# Mutating a minibinder against a bacterial transcription activator effector binding domain-containing protein

Target sequence: MEIKKCVKESFSVIGKEGSTKDGAGFIQKLWEDANSHFHEVAHLAKKDENGNIGGIWGAMSDFSRSFKPWENHFTEGLYLAGVEVADEAEAPAGWVKWTLPGYEYLYVKCTEEDVFVKVLKYMEEQGIELAGAVHDFNCPQENGQGYMFFPICKL

Starting minibinder: MSRSKDASNRVVVILLLYWLYAMARDPGNERSKEEIVEEALENYDRWLPGSSPEERERFRRLVEEVVQ

A model of the two together, with the target as the first chain:
Amino acid sequence: MEIKKCVKESFSVIGKEGSTKDGAGFIQKLWEDANSHFHEVAHLAKKDENGNIGGIWGAMSDFSRSFKPWENHFTEGLYLAGVEVADEAEAPAGWVKWTLPGYEYLYVKCTEEDVFVKVLKYMEEQGIELAGAVHDFNCPQENGQGYMFFPICKL
Amino acid sequence: MSRSKDASNRVVVILLLYWLYAMARDPGNERSKEEIVEEALENYDRWLPGSSPEERERFRRLVEEVVQ
């Protein structure tokens, strides 16, 4: 397991929004909805230099959409299941757009569930606190390989 | 877009372990470590009902590691 660092400027995601108040299974249902209706926003998806979708994001925020970590011990907040878009892109009916602040991140490849426990222990040892909500990322170029992004410094 | 069911389930596990990490370190927590472990397993079963016994056992070991 390797913990990496990067800087990401502010970026936008268009997706299906839900909340922890929607009940068990809501994240899975959001992705089912987004996957089955992707044709409605596919033309807005940001592409890399090879024409591949650049980023599939599960973004998170507190209820006020201030991009703070989920509250009440990570049990209360919002989730957006979506695709990275240009900042000027407009979400069609039935979709929601978030524009995330720029951050410095720690990020890790999600090969096993224990990698985030290792990241949390690393952050504790280094005296690093979250500067915002964590996000999940799915890399199309790596056959959907998951990553977790931990904001550590707001730009 | 083709986000897999396994990827979505992994995020749910990650969030349950975040909850556990925060609860276990909350100075206001009145629950024992055993009670926290039991609640974590109950939440796992509710949120991931299709999981195998092997996946559940792996989660239990992670839970015990986090609460130490």

All structures and binding outcomes described here were computed, and none was measured.

## 1. N9D

Asn9, in the binder's first helix, hydrogen-bonded to target Gln28. Its replacement by aspartate was predicted to be neutral, and the starting design remained the running best. Asp9 kept the bond, suggesting that either an amide or a carboxylate could serve here.

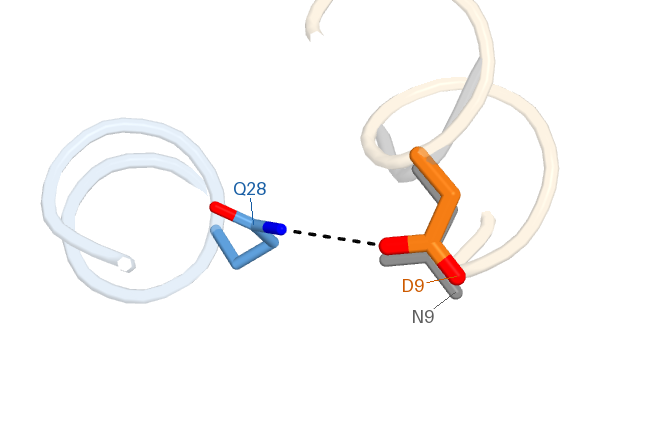
N9D beside target Gln28, with the old side chain gray, the new one orange and the target blue. These views use one predicted model apiece and draw its polar contacts as dashes; the description keeps to bonds found in a majority of the models.

## 2. W47E

Trp47, in the binder's second helix, lay against target Gly23, Ala24 and Phe26. Glutamate brought a large predicted gain, and this variant became the running best. Glu47 still touched Ala24, but also hydrogen-bonded to the backbone of target Gly25 and, through its own backbone, to target Gln28. This loop apparently suited a hydrogen-bond acceptor better than a bulky ring.

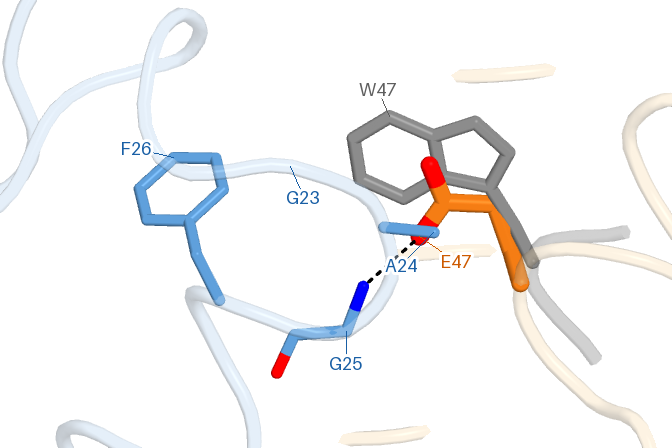
W47E with target residues Gly23 to Phe26.

## 3. E65Q

Glu65, in the binder's third helix, sat near the like charge of target Asp114. The calculation was indifferent to glutamine, which was not kept. Gln65 only grazed Asp114, so any repulsion it relieved was probably minor.

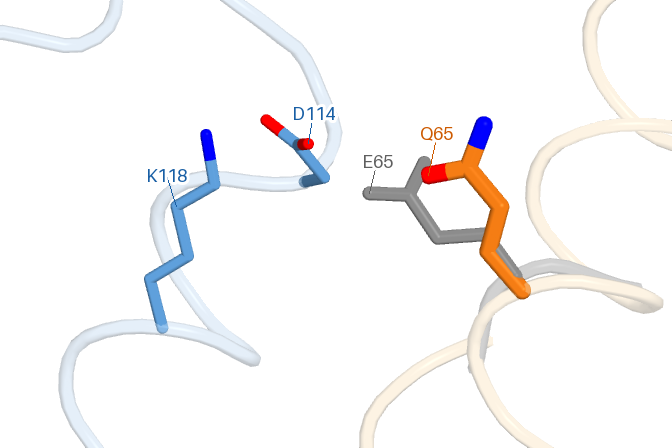
E65Q near target Asp114 and Lys118.

## 4. R3L

Arg3, in the binder's N-terminal loop, touched target Trp31, formed a salt bridge with Asp136 and hydrogen-bonded to Asn138, while its backbone bonded to Asn35. The leucine variant ranked worse and was dropped. Leu3 preserved the backbone bond and contact with Trp31 and Asn138, but lost the polar side-chain interactions. A shorter, branched side chain may have fitted this partly polar site poorly.

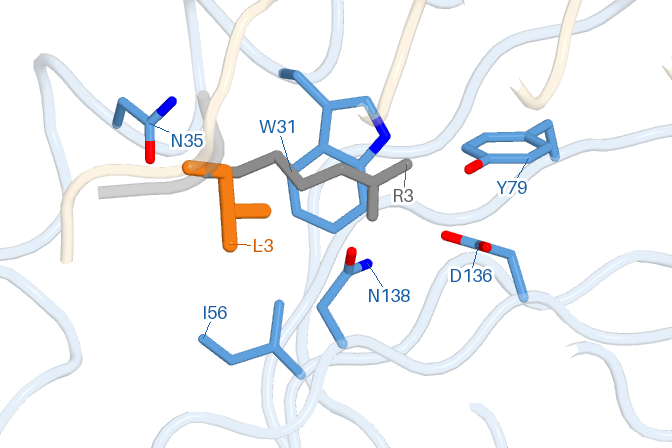
R3L among target Trp31, Asn35, Asp136 and Asn138.

## 5. L17F

Leu17, in the binder's first helix, brushed target Glu113 and Val117. Phenylalanine produced no predicted change and was not retained. Its ring met both residues more fully, but binder Leu62 lost contact with target Glu113 and Asp114, perhaps offsetting the benefit.

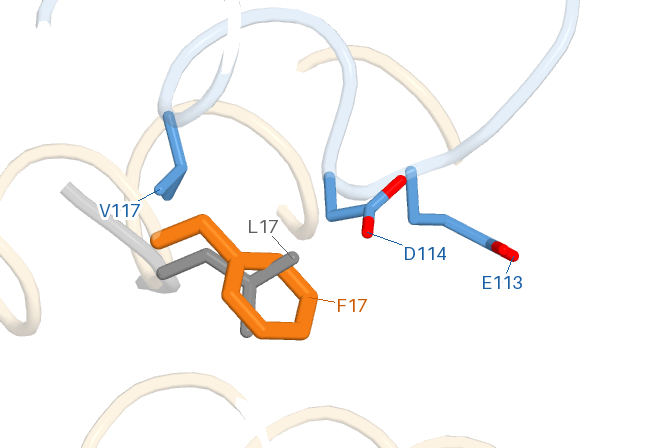
L17F beside target Glu113, Asp114 and Val117.

## 6. S2L

Ser2, in the binder's N-terminal loop, made only marginal contact with target Asn35. Leucine was predicted to be beneficial and joined W47E in the running best.

Leu2 settled among target Trp31, Ala34, Phe38, Ile56 and Val83, and its backbone bonded to Asn35. It took over much of this hydrophobic pocket from binder Met1, while binder Arg3 gained a hydrogen bond to target Tyr79. Filling the pocket from position 2 probably anchored the terminus better.

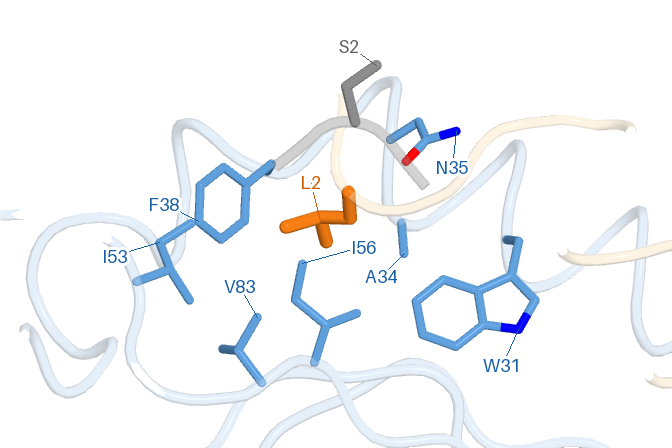
S2L among target Trp31, Ala34, Phe38, Ile56 and Val83.

## 7. L17R

In the running best, binder Leu17 now rested against target Phe116. Arginine was disfavored by the calculation, so leucine stayed. Arg17 lay against target Glu113 and Asp114 without forming a salt bridge, and binder Leu62 and Val66 lost their contacts with target Asp114 and Val117, respectively. Nearby acids evidently did not compensate for the lost nonpolar packing.

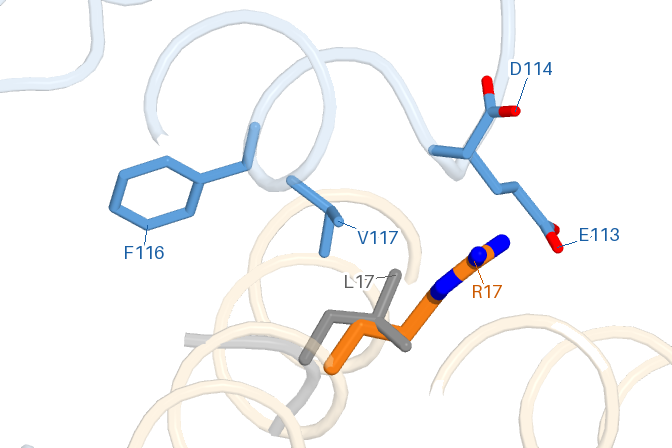
L17R with target Glu113, Asp114, Phe116 and Val117.

## 8. D26P

Asp26, in the loop after the binder's first helix, touched and hydrogen-bonded to target His73. Proline gave a predicted loss and was discarded. Pro26 had no stable contact with the target, although binder Arg10 gained a bond to the backbone of target Cys110. Losing the His73 bond was a likely cause, and proline may also have strained the loop.

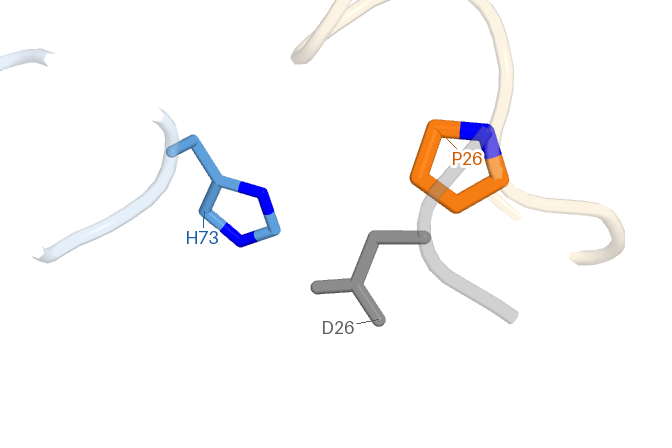
D26P next to target His73.

## 9. Y18W

Tyr18, in the binder's first helix, lay against a hydrophobic patch of target Phe74, Phe116, Leu120 and Val134. With tryptophan the design ranked about the same, and the running best stood. Trp18 kept these partners and also reached target Leu130, so the patch seemed to accommodate extra bulk without rewarding it.

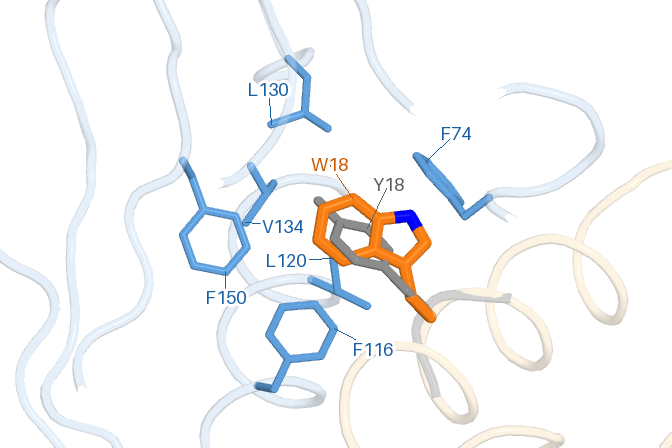
Y18W among target Phe74, Phe116, Leu120, Leu130 and Val134.

## 10. Y21L

Tyr21, a turn further along the binder's helix, touched target Leu120 and Glu124 and hydrogen-bonded to the former's backbone and to the latter. Leucine was predicted to be neutral and was not adopted. Leu21 kept only the Leu120 contact, implying that the tyrosine's hydrogen bonds added little net benefit.

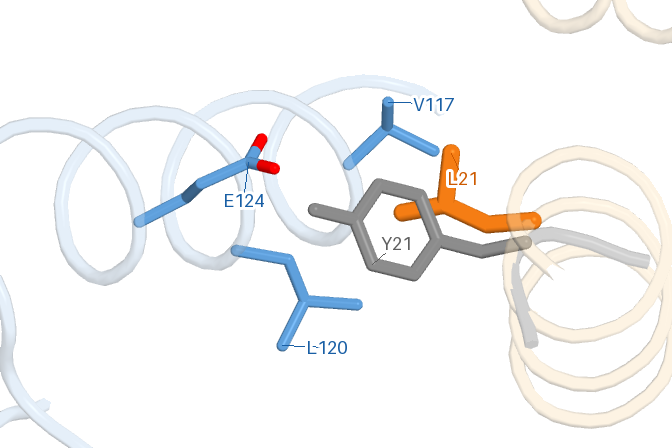
Y21L near target Val117, Leu120 and Glu124.

## 11. R3M

Binder Arg3 touched target Trp31, paired with Asp136 and hydrogen-bonded to Tyr79, Asn138 and, through its backbone, Asn35. Methionine left the ranking essentially unchanged, and arginine was retained.

Met3 made the same contacts as Leu3 had, and binder Ser8 now touched target Trp31. The salt bridge therefore appeared dispensable. A long, flexible chain may have mimicked arginine better than leucine did, although Leu2, absent from the earlier variant, could also have cushioned the loss.

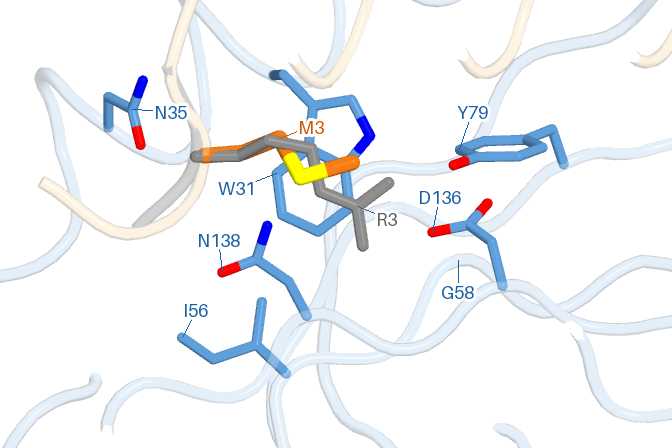
R3M with target Trp31, Asn35, Tyr79, Asp136 and Asn138.

## 12. M1Q+Y18A+W19S

Binder Met1 now barely reached target Asn35. In the first helix, Tyr18 covered target Phe74, Phe116, Leu120 and Val134, and Trp19 lay against target His73 and Thr75. The combined mutations were favored by the calculation, and all three entered the running best.

Gln1 rested against Asn35, Ala18 touched only Phe116, and Ser19 hydrogen-bonded to the backbone of His73. Binder Arg10 bonded to the backbone of target Cys110, while binder Leu15 reached Phe116. Removing two large rings may have let the helix seat better, but no single mutation could be credited.

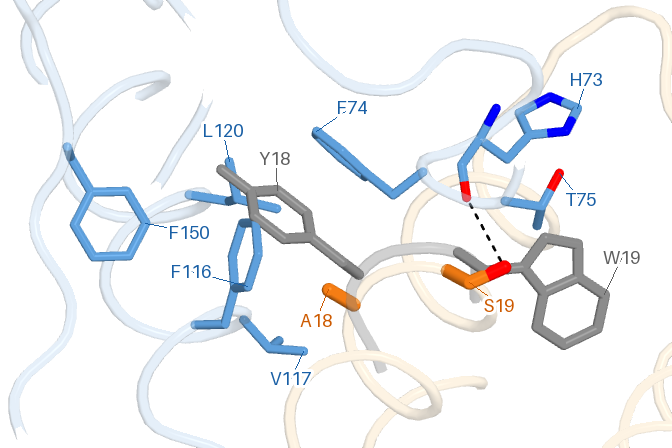
Y18A and W19S near target His73, Phe74, Thr75, Phe116 and Leu120.

## 13. I14R

Ile14, in the binder's first helix, contacted target Cys110, Glu113, Phe116 and Met148. Arginine yielded neither a predicted gain nor a loss and was not kept. Arg14 still touched all but Glu113, plausibly using its aliphatic stem in place of isoleucine. The new Arg10 and Leu15 contacts from the preceding variant disappeared at no evident net cost.

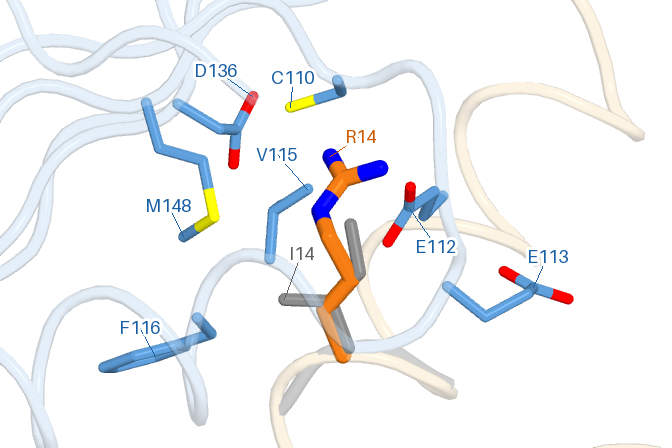
I14R among target Cys110, Glu113, Phe116 and Met148.

## 14. A22S

Ala22, late in the binder's first helix, nestled against target His73 and Phe74. The serine variant ranked level with the running best and did not replace it. Ser22 kept both contacts and added hydrogen bonds to His73, which may only have repaid the cost of taking its hydroxyl out of water.

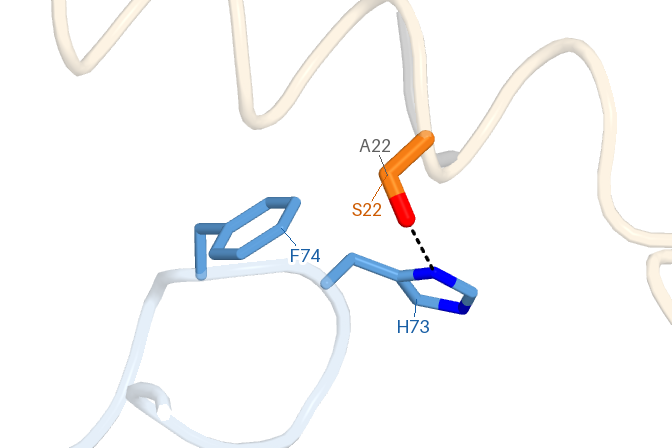
A22S beside target His73 and Phe74.

## 15. R3T+N9L+R10E

Binder Arg3 touched target Trp31 and bonded to Asn35, Tyr79, Asp136 and Asn138. Binder Asn9 hydrogen-bonded to target Gln28, and binder Arg10 to the backbone of target Cys110. Together, the three mutations were predicted to be strongly deleterious, and none was carried forward.

The binder shifted on the target. Thr3 kept only Trp31, Leu9 had no persistent partner, and Glu10 skimmed target Glu113, Asp114 and Val115. Binder Leu2 also lost target Ala34 and Val83. Removing several polar anchors while placing an acid near other acids probably unsettled the interface, though the individual effects could not be separated.

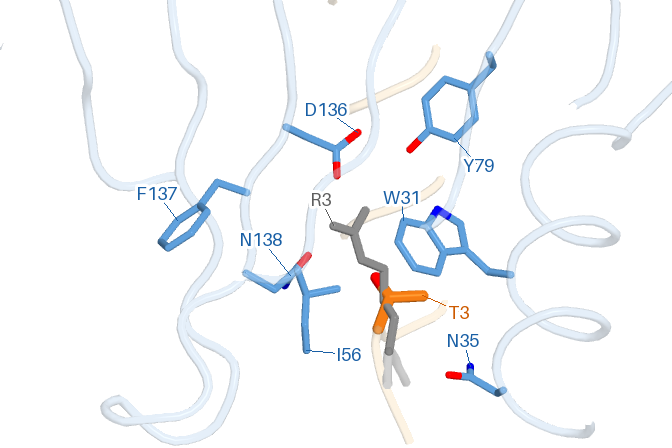
R3T with target Trp31, Asn35, Tyr79, Asp136 and Asn138.

## 16. L48V

Leu48, in the loop after the binder's second helix, made glancing contact with target Gln28. Valine was neutral in the calculation and was set aside. Val48 had no lasting target contact, as might be expected at a peripheral position. Binder Arg25 also lost its salt bridge to target Glu124 and lay near Lys121, without apparent penalty.

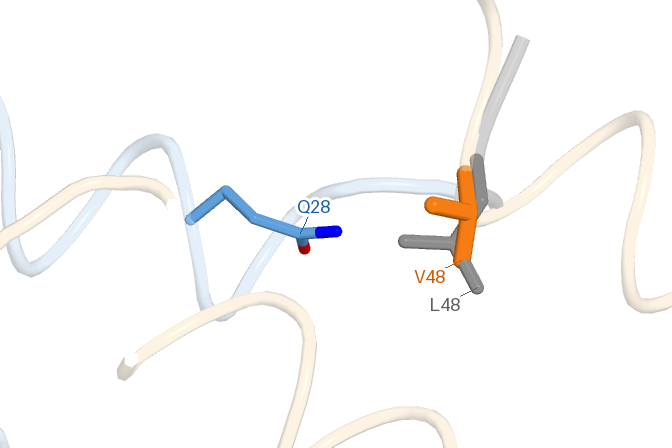
L48V near target Gln28.

## 17. S8A+A22S+M23L

Along the binder's first helix, Ser8 touched target Gln28, Ala22 touched His73 and Phe74, and Met23 touched His73. The combination made no appreciable predicted difference, leaving the running best in place. All these contacts survived, Ala8 added target Trp31, and Ser22 again hydrogen-bonded to His73. Since A22S alone had been neutral, the other two mutations were probably tolerated too, unless their effects cancelled.

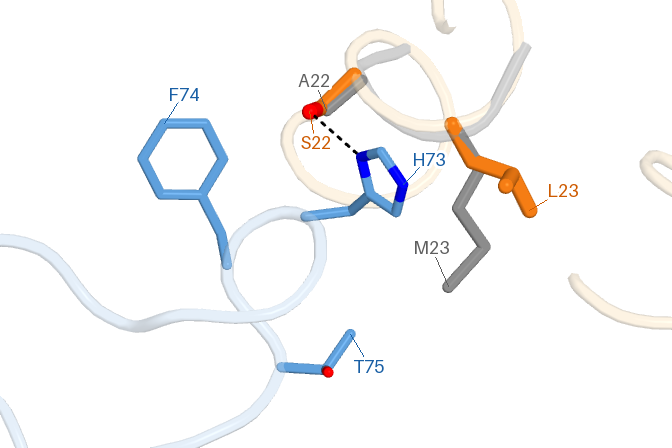
A22S and M23L beside target His73, Phe74 and Thr75.

## 18. R58M

Arg58, in the binder's third helix, formed a salt bridge with target Glu113. Methionine ranked neither better nor worse, and arginine stayed. Met58 made no regular contact with the target, suggesting that the ion pair had contributed little, as is common for salt bridges exposed to water.

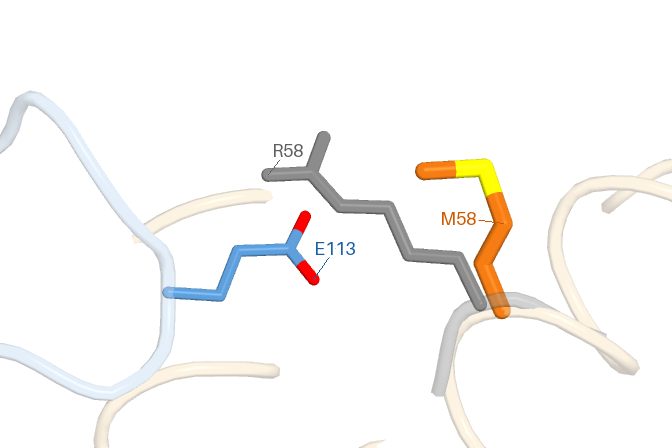
R58M near target Glu113.

## 19. V13E

Val13, in the binder's first helix, lay against target Glu113. Glutamate was predicted to be neutral and was not taken up. Glu13 maintained the contact despite the like charges, perhaps because flexible side chains can turn their carboxylates toward solvent.

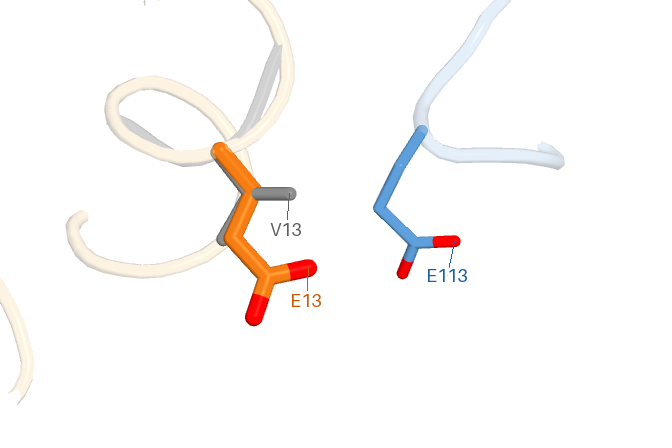
V13E next to target Glu113.

## The best design and what the target favors

The best design came from variant 12 and carried M1Q+S2L+Y18A+W19S+W47E. It ranked far better than the start, with a confidently predicted interface.

Final sequence: QLRSKDASNRVVVILLLASLYAMARDPGNERSKEEIVEEALENYDRELPGSSPEERERFRRLVEEVVQ

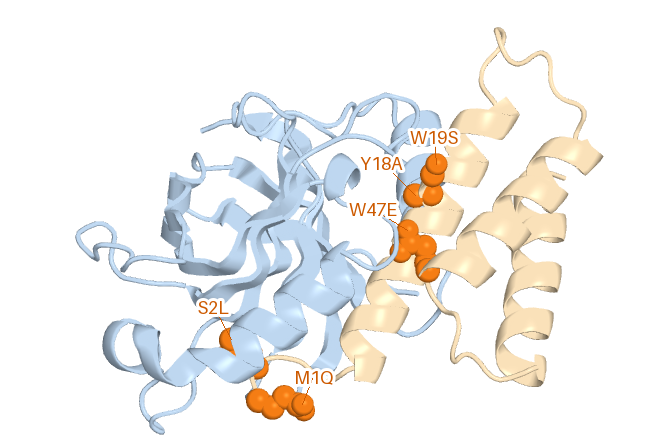
The final complex, with the target pale blue, the binder pale orange and side chains that differ from the start as orange spheres.

The predictions favored anchors on either side of the binder's first helix in sequence. Position 2 benefited from leucine in the target's hydrophobic pocket around Trp31, Phe38 and Ile56, and position 47 from glutamate bonding to the backbone of target Gly25. Position 3 accepted a long, flexible arginine or methionine, and Asp26 was worth preserving beside target His73.

Within the helix, binder Ile14, Leu15 and Ala18 met target Phe116, while Ser19, Ala22 and Met23 lined the target's His73 loop. Small residues at 18 and 19 were favored in combination with Gln1. Position 17 suited leucine or phenylalanine, and position 9 kept its bond to target Gln28 with asparagine or aspartate.

The calculation disfavored leucine at 3, arginine at 17, proline at 26 and, most strongly, R3T+N9L+R10E. Extra aromatic bulk at 17 or 18 and charge adjustments at 13, 58 and 65 brought no predicted gain.